# Nanobody variants against a HIT family protein

The target is a histidine triad (HIT) family protein from Actinomycetota.

Target sequence: MDNDCPFCAIIEGTAPALIVAETADTVAFLDRRPVFKGHTLVVPREHVVTLPELPERLLAPYFASVQGITRAITAGLGAQGTFVAVNNVVSQSVAHLHTHVVPRTKGDGLRGFFWPRTKYADGEAEQYAERIHAAL

Starting nanobody, numbered sequentially rather than by an antibody scheme: QVQLVESGGGMVQPGGSLRLSCAASGFSMKYYPMSWVRRAPGKGPEWVSTIGRNGIRTDYADSVKGRFTISRDNAKNTLYLQMNSLKPEDTALYYCAKESFQNGGPLDYWGQGTQVTVSS

The predicted pose of the binder on its target:
């Protein structure tokens, strides 16, 4: 376990996190600085830095979790779709593999590779986490 | 509105025990690691103990290890501190505290505290 890794701290429970879902191999939680509200990160519990380094045994459970989150965001938030992305090394702000799952609606302003940011009101993040979780 | 209400303090002789409680409202405790912090008369805040969101990871200041036990009941939205083998130097106002989700600062929100007095 890497003591300097903020996602390992989330996995261990020593950092606050709006947990959306947990499996034996993965944790899914809200991004603190969402592109759009409901922006969720799916991470392996094992400290793996990039997608090329993800062990073959984890491929299926990892992407099953990603798939589940895409479905829950559509159903739970009423999103029209999702943007799903992994940054490996370049633009990877935390060196622990994370897949971004971002809610999308037509006309929402996400253009090219520009990443706008939004901010939750007091108590709003918990409401989003609960809605996504309930739709799993 | 976030609210933390500590209780269970009081006067006790050296070697005695107390159990503190912290009732949380306005947020779901399950999303946050929680801490106890104390403030002795004329001193600044001293971190006492922290417990992770699910209760598995715990950590303690050296001055209380082996004597204090932190626990939580997320279903009741409540944090606890069992204090055994109390010493005069444990006399302080005890607060529970949480981090803000987006601001990232530890111990951003504190209750009003509960007084613990250990004296012969």
């Amino acid at each position: 376990m890497d003591n300097d890794c903020p996602f390992c701290a989330i996995i261990e429970g020593t950092a606050p996190a709006l947990i959306v879902a947990e499996t034996a191999d993965t944790v899914a939680f809200l991004d603190r600085r969402p592109v759009f509200k409901g922006h969720t990160l799916v991470v392996p519990r094992e400290h793996v830095v990039t997608l090329p380094e993800l062990p073959e045994r984890l491929l299926a459970p990892y992407f099953a979790s990603v798939q589940g989150i895409t479905r829950a965001i559509t159903a739970g938030l009423g999103a029209q779709g999702t943007f799903v992305a992994v940054n490996n090394v370049v633009s990877q702000s935390v060196a622990h593999l994370h897949t971004h799952v971002v809610p999308r609606t037509k006309g929402d302003g996400l253009r090219g590779f520009f990443w706008p940011r939004t901010k939750y009101a007091d108590g709003e993040a918990e409401q989003y986490a609960e809605r996504i979780h309930a739709a799993l | 509105q976030v609210q933390l209400v500590e209780s269970g303090g009081g006067m006790v002789q050296p070697g005695g025990s107390l159990r503190l409680s912290c009732a949380a409202s306005g947020f779901s405790m399950k999303y946050y690691p929680m801490s106890w912090v104390r403030r002795a008369p004329g001193k600044g805040p001293e971190w006492v103990s922290t417990i992770g969101r699910n209760g598995i990871r715990t950590d303690y200041a050296d001055s209380v290890k082996g004597r204090f036990t932190i626990s939580r009941d997320n279903a009741k939205n409540t944090l606890y501190l069992q204090m055994n083998s109390l010493k005069p130097e444990d006399t302080a106002l005890y607060y529970c505290a949480k981090e803000s989700f987006q601001n990232g600062g530890p111990l951003d929100y504190w209750g009003q505290g509960t007084q613990v007095t250990v004296s012969s």

Every structure and binding effect described here is computed, and none has been measured.

## CDR2 and the neighboring loops

Step 1 makes the replacement R53L in the binder's CDR2. Versus the running best, which is the starting design, this variant is predicted to be the weaker binder. R53 hydrogen-bonds to the backbone of target I10 and A15, forms a backbone-to-backbone bond with target G13, and lies against target G13, P16 and I19. The variant has no reliable pose, but leucine's side chain cannot donate hydrogen bonds, which may explain the loss.

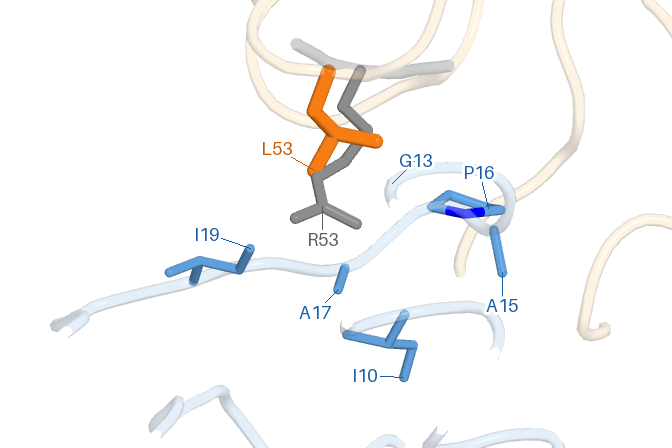
R53L, with the old side chain in gray, the new one in orange, and target I10, G13, A15, P16, A17 and I19 in blue. Dashes in these pictures mark polar contacts in a single prediction; the text counts only contacts that most of the models share.

Step 2 pairs P33Y in CDR1 with F101V in CDR3. The double replacement severely compromises predicted affinity for the target. Binder P33 rests on target T14, A15 and P16, and binder F101 on target L18 and R32. Tyrosine may crowd the first site and valine underfill the second, though the new pose is uncertain and the effects cannot be separated.

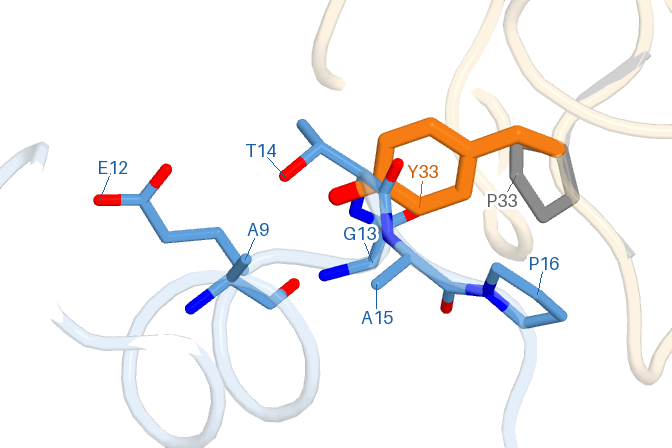
P33Y, laid onto the earlier design's pose, near target T14, A15 and P16.

Step 3 is R53I. According to the prediction, it makes the binder much worse at holding the target. No dependable pose emerges. Like leucine, isoleucine offers hydrocarbon where arginine offers polar groups to the target backbone, suggesting that hydrophobic bulk alone is insufficient here.

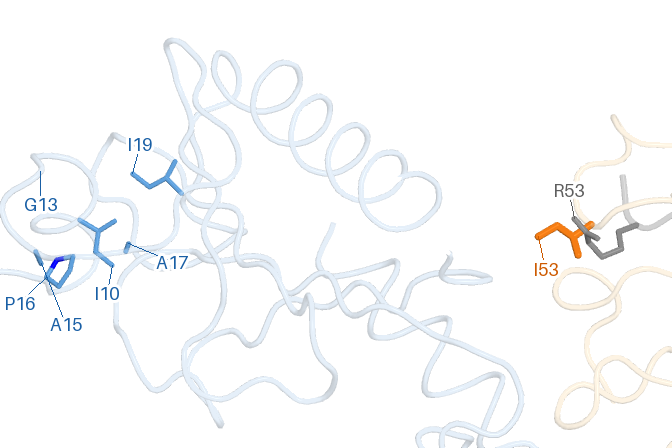
R53I beside target I10, G13, A15, P16 and I19.

Step 4 combines Y32N and R53Q. As modelled, the pair appears to compromise binding heavily. Binder Y32 lies against target P16, and asparagine lacks the aromatic face that suits a proline ring. The arginine side chain disappears too, and without a trustworthy pose the loss cannot be assigned to either replacement.

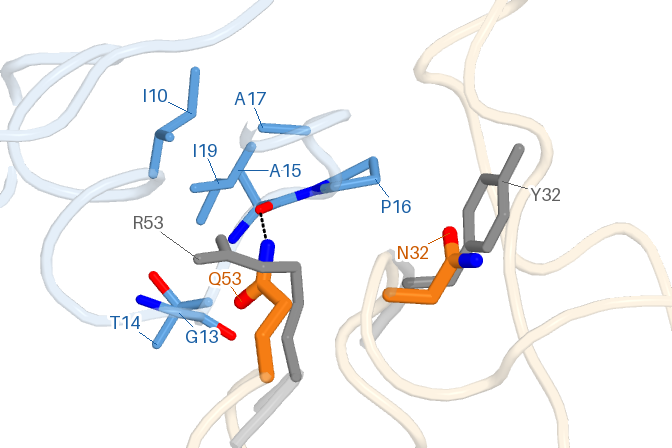
Y32N and R53Q with target I10, G13, A15 and P16.

Step 5 takes R53Q alone, and the predicted consequence is greatly weakened binding. This replacement is therefore damaging even with binder Y32 intact. Its contacts are unresolved, but glutamine, although able to donate hydrogen bonds, is shorter and neutral. Arginine's reach or charge probably matters.

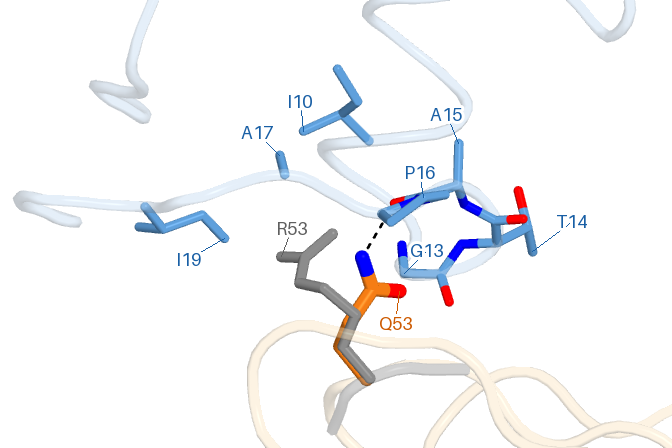
R53Q near target I10, G13, A15 and I19.

Step 6 brings G52R and R53G, and the binder ends up binding far worse in the prediction. Binder G52 only grazes target G13, and the variant cannot be placed with confidence. An arginine one position earlier apparently fails to stand in for R53, though a large side chain at 52 may carry its own cost.

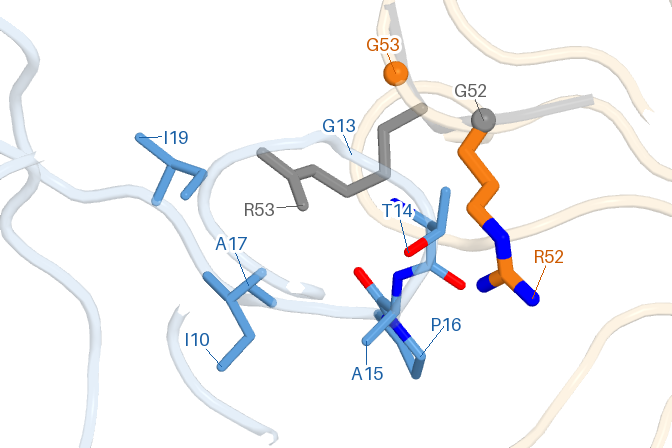
G52R and R53G, laid onto the earlier design's pose, with target I10, G13, T14 and A15.

## The aromatic residues of CDR1 and CDR3

Step 7 makes S28L and Y31I. Versus the running best, still the starting design, the variant is expected to be the weaker binder. Binder S28 has no steady target contact, whereas Y31 covers target A17 and L18 and shares a backbone-to-backbone hydrogen bond with A17. Losing that ring is a plausible cause, but the pose is unreliable and neither replacement is tested alone.

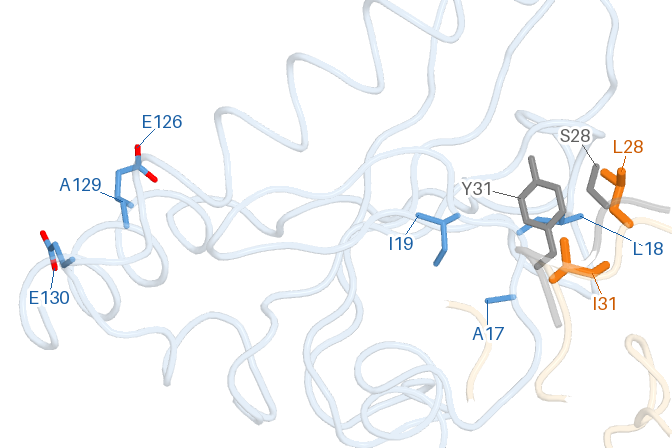
S28L and Y31I with target A17, L18, I19, E126, A129 and E130.

Step 8 is F101W. The replacement boosts predicted affinity for the target, and this variant becomes the running best. Tryptophan keeps phenylalanine's contacts with target L18 and R32, extends to target P16, and hydrogen-bonds through its own backbone to R32. The larger ring probably suits this patch because leucine, proline and the long arginine side chain all offer surfaces for an aromatic group to cover.

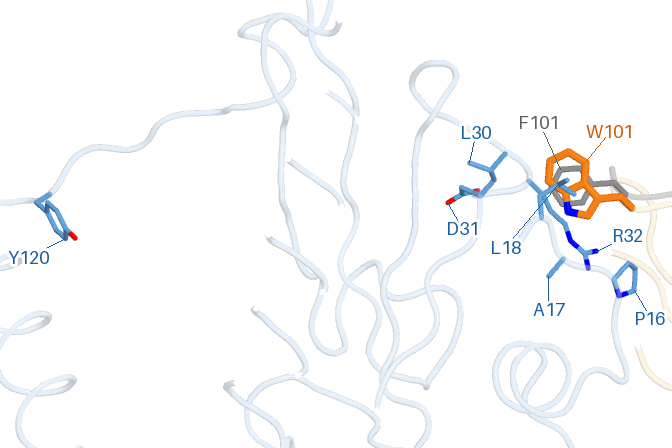
F101W among target P16, A17, L18, L30, D31 and R32.

Step 9 adds Y32V to the design carrying W101. According to the prediction, it leaves the binder far worse at holding the target. Where valine would sit is unclear, but it probably cannot cover target P16 as tyrosine does. This single replacement shows that a residue with a small footprint can still matter greatly.

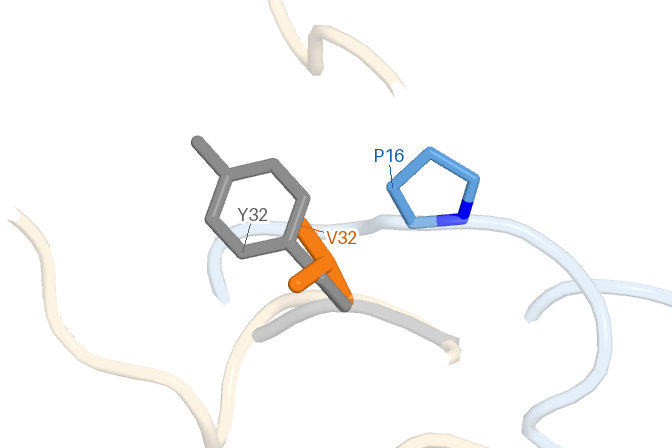
Y32V next to target P16.

## Along CDR3 and across to the other loops

Step 10 is S100R. In the model it appears to be neutral for binding, and the running best keeps S100. Serine and arginine both merely brush target P16, so the added length and charge seem to find no partner.

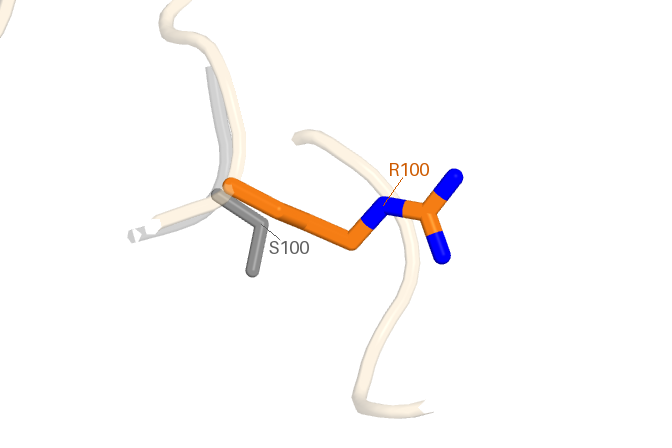
S100R, with no target residue close enough to be drawn.

Step 11 joins R57K in CDR2 with G104P in CDR3. The computed consequence is greatly strengthened binding, and both join W101 in the running best. Binder K57 still lies against target E12 and T14, but lacks arginine's salt bridge to E12. Binder G104 scarcely reaches target R32, whereas P104 settles against both target P16 and R32, while W101 gives up its P16 contact. Proline adds nonpolar surface and may stiffen the loop in a useful shape. That is an attractive explanation, but the gain belongs to the pair, since neither replacement is isolated.

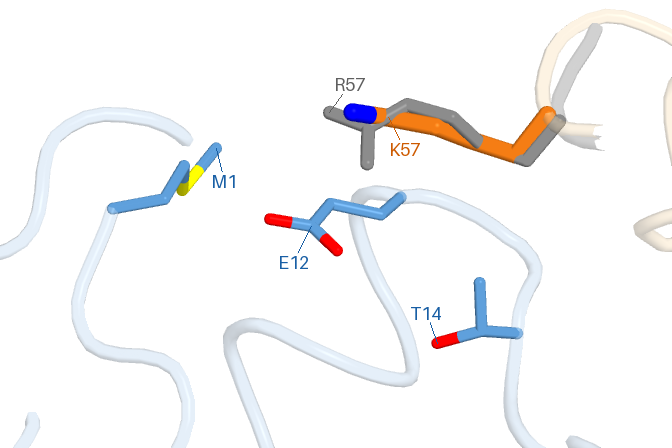
R57K with target M1, E12 and T14.

Step 12 introduces E99V and Q102W, and the binder ends up with far worse predicted binding. Valine touches target P16 as glutamate does, and tryptophan, like glutamine, only skims target R32. The visible loss is elsewhere: binder P104 no longer rests on target P16. The pair may disturb the shape of CDR3, which is why contacts beyond the replaced residues deserve a look.

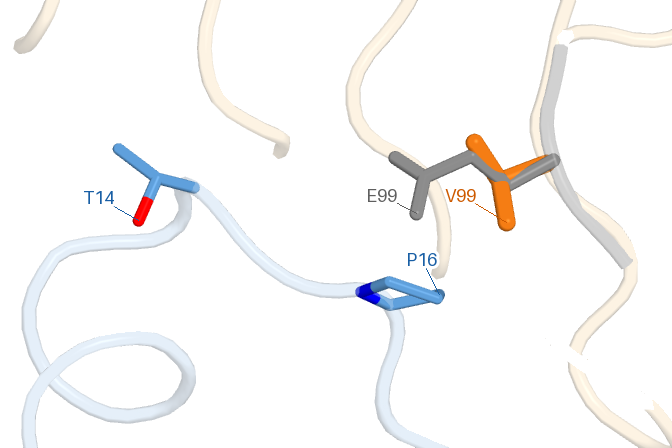
E99V beside target T14 and P16.

Step 13 makes E99I and W101F. Versus the running best, this variant is predicted to be much the weaker binder. I99 retains contact with target P16. F101 touches target A17, L18 and R32, as W101 does in the running best, and even adds a hydrogen bond from its backbone to R32. However, binder P104 again parts from target P16. Step 8 suggests that the smaller ring contributes to the loss, and removing glutamate may add to it.

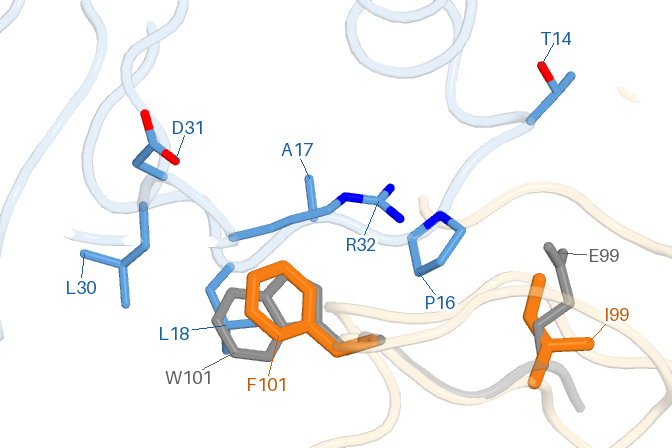
E99I and W101F with target P16, A17, L18 and R32.

Step 14 pairs E99Q with W101Y. The combination sharply compromises modelled affinity for the target. Q99 hardly reaches target P16, while Y101 keeps target L18 and R32 and bonds through its backbone to R32, but loses target A17. Binder P104 also comes away from target P16 and R32, and binder R53 loses its hydrogen bond to target A15. Together, these seemingly conservative replacements appear to loosen the interface well beyond their own positions.

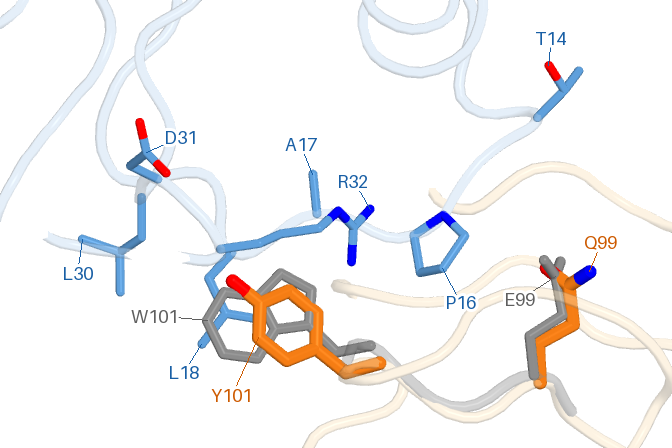
E99Q and W101Y near target P16, A17, L18 and R32.

Step 15 combines G52H and E99D. According to the prediction, they make the binder far worse at holding the target. There is no credible pose to inspect. Histidine may crowd the spot where glycine approaches target G13, and aspartate keeps glutamate's charge but may fall short of target P16. Either or both could be responsible.

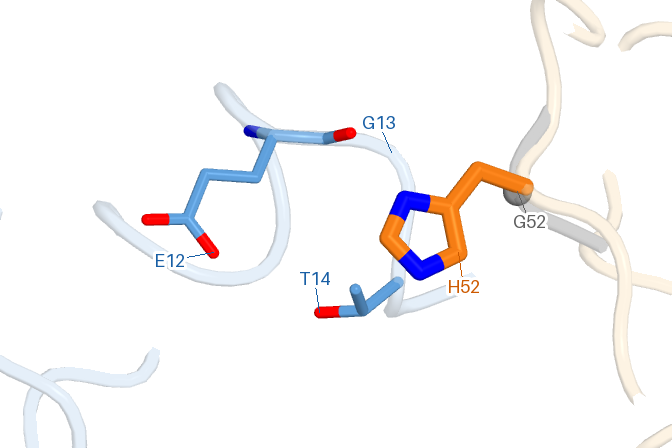
G52H alongside target E12, G13 and T14.

Step 16 tries Y31H with P104I. In the computation, the pair appears to compromise binding severely. Histidine offers a smaller, more polar ring where tyrosine meets target A17 and L18. Isoleucine removes proline's backbone constraint beside target P16 and R32. Both are plausible costs, though the variant's placement is too uncertain to confirm them.

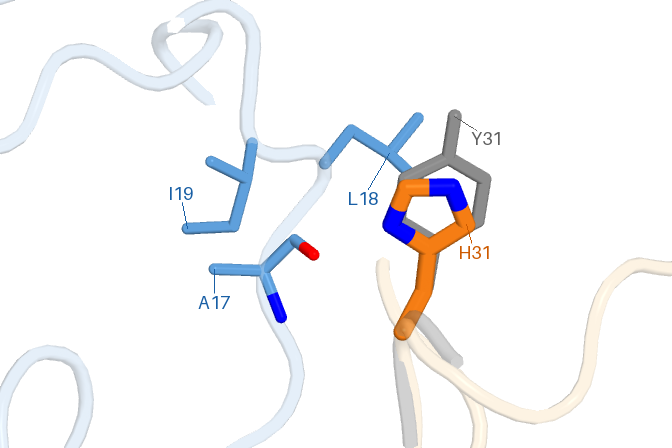
Y31H with target A17, L18 and I19.

Step 17 makes N103H and P106E in CDR3. The predicted consequence is strengthened binding, and both replacements enter the running best. Neither position touches the target steadily before or after, although binder W101 trades its contact with target A17 for one with target P16. An indirect effect on the loop is possible, but the contacts do not explain the gain.

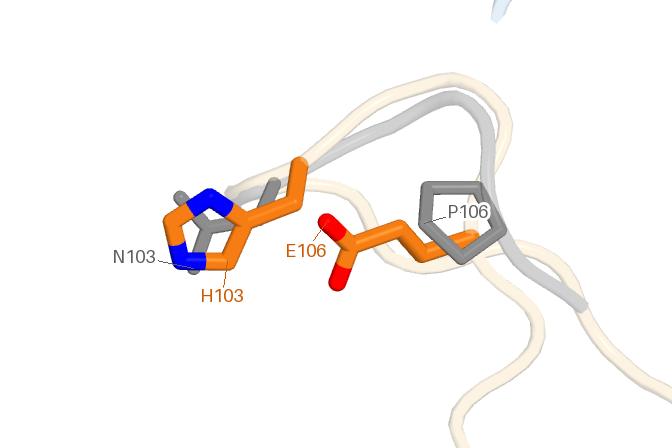
N103H and P106E, with no target residue near enough to be drawn.

Step 18 introduces R53N and S100D, and the binder is predicted to end up binding far worse. N53 keeps its contact and backbone-to-backbone bond with target G13, but loses the hydrogen bonds to target I10 and A15 and the packing against target P16 and I19. D100, like serine, has only glancing contact with target P16. Binder K57 gains a salt bridge to target E12, which evidently does not compensate. The shortened side chain at 53 is the likelier cause, in keeping with the earlier replacements there, though D100 may contribute.

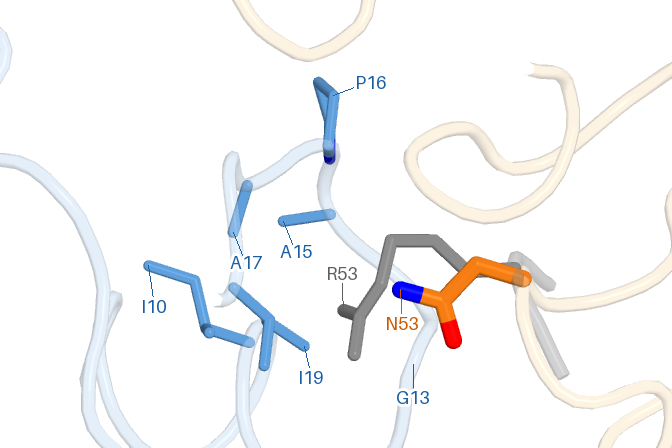
R53N among target I10, G13, A15, P16 and I19.

## The whole interface

The overall best is the design from step 17, carrying R57K, F101W, N103H, G104P and P106E. It is predicted to bind far better than the starting design, and its interface is modelled with confidence.

Final sequence: QVQLVESGGGMVQPGGSLRLSCAASGFSMKYYPMSWVRRAPGKGPEWVSTIGRNGIKTDYADSVKGRFTISRDNAKNTLYLQMNSLKPEDTALYYCAKESWQHPGELDYWGQGTQVTVSS

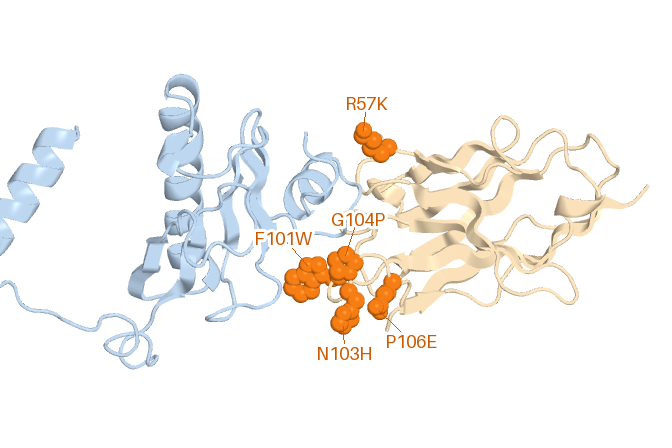
The final complex, with the target in pale blue, the binder in pale orange, and side chains that differ from the start as orange spheres.

The predictions favor a binder that surrounds the target loop from G13 to I19, centered on P16, while also reaching target R32. In CDR2 they favor arginine at 53, whose long side chain can both pack against this loop and hydrogen-bond to the target backbone. In CDR1 they favor tyrosine at 32 against target P16 and, on the evidence of paired replacements only, keeping Y31 and P33.

In CDR3 they favor a large aromatic side chain at 101, with tryptophan spanning target P16, L18 and R32. Proline at 104 is favored together with lysine at 57, and a salt bridge to target E12 seems dispensable. H103 and E106 help as a pair without steady target contact, and position 100 tolerates arginine without benefit.

The predictions argue most clearly against shorter or purely hydrophobic side chains at binder position 53 and against removing the ring at 32. They also favor leaving binder G52 and E99 alone: every variant that alters either fares much worse, although each also carries another replacement.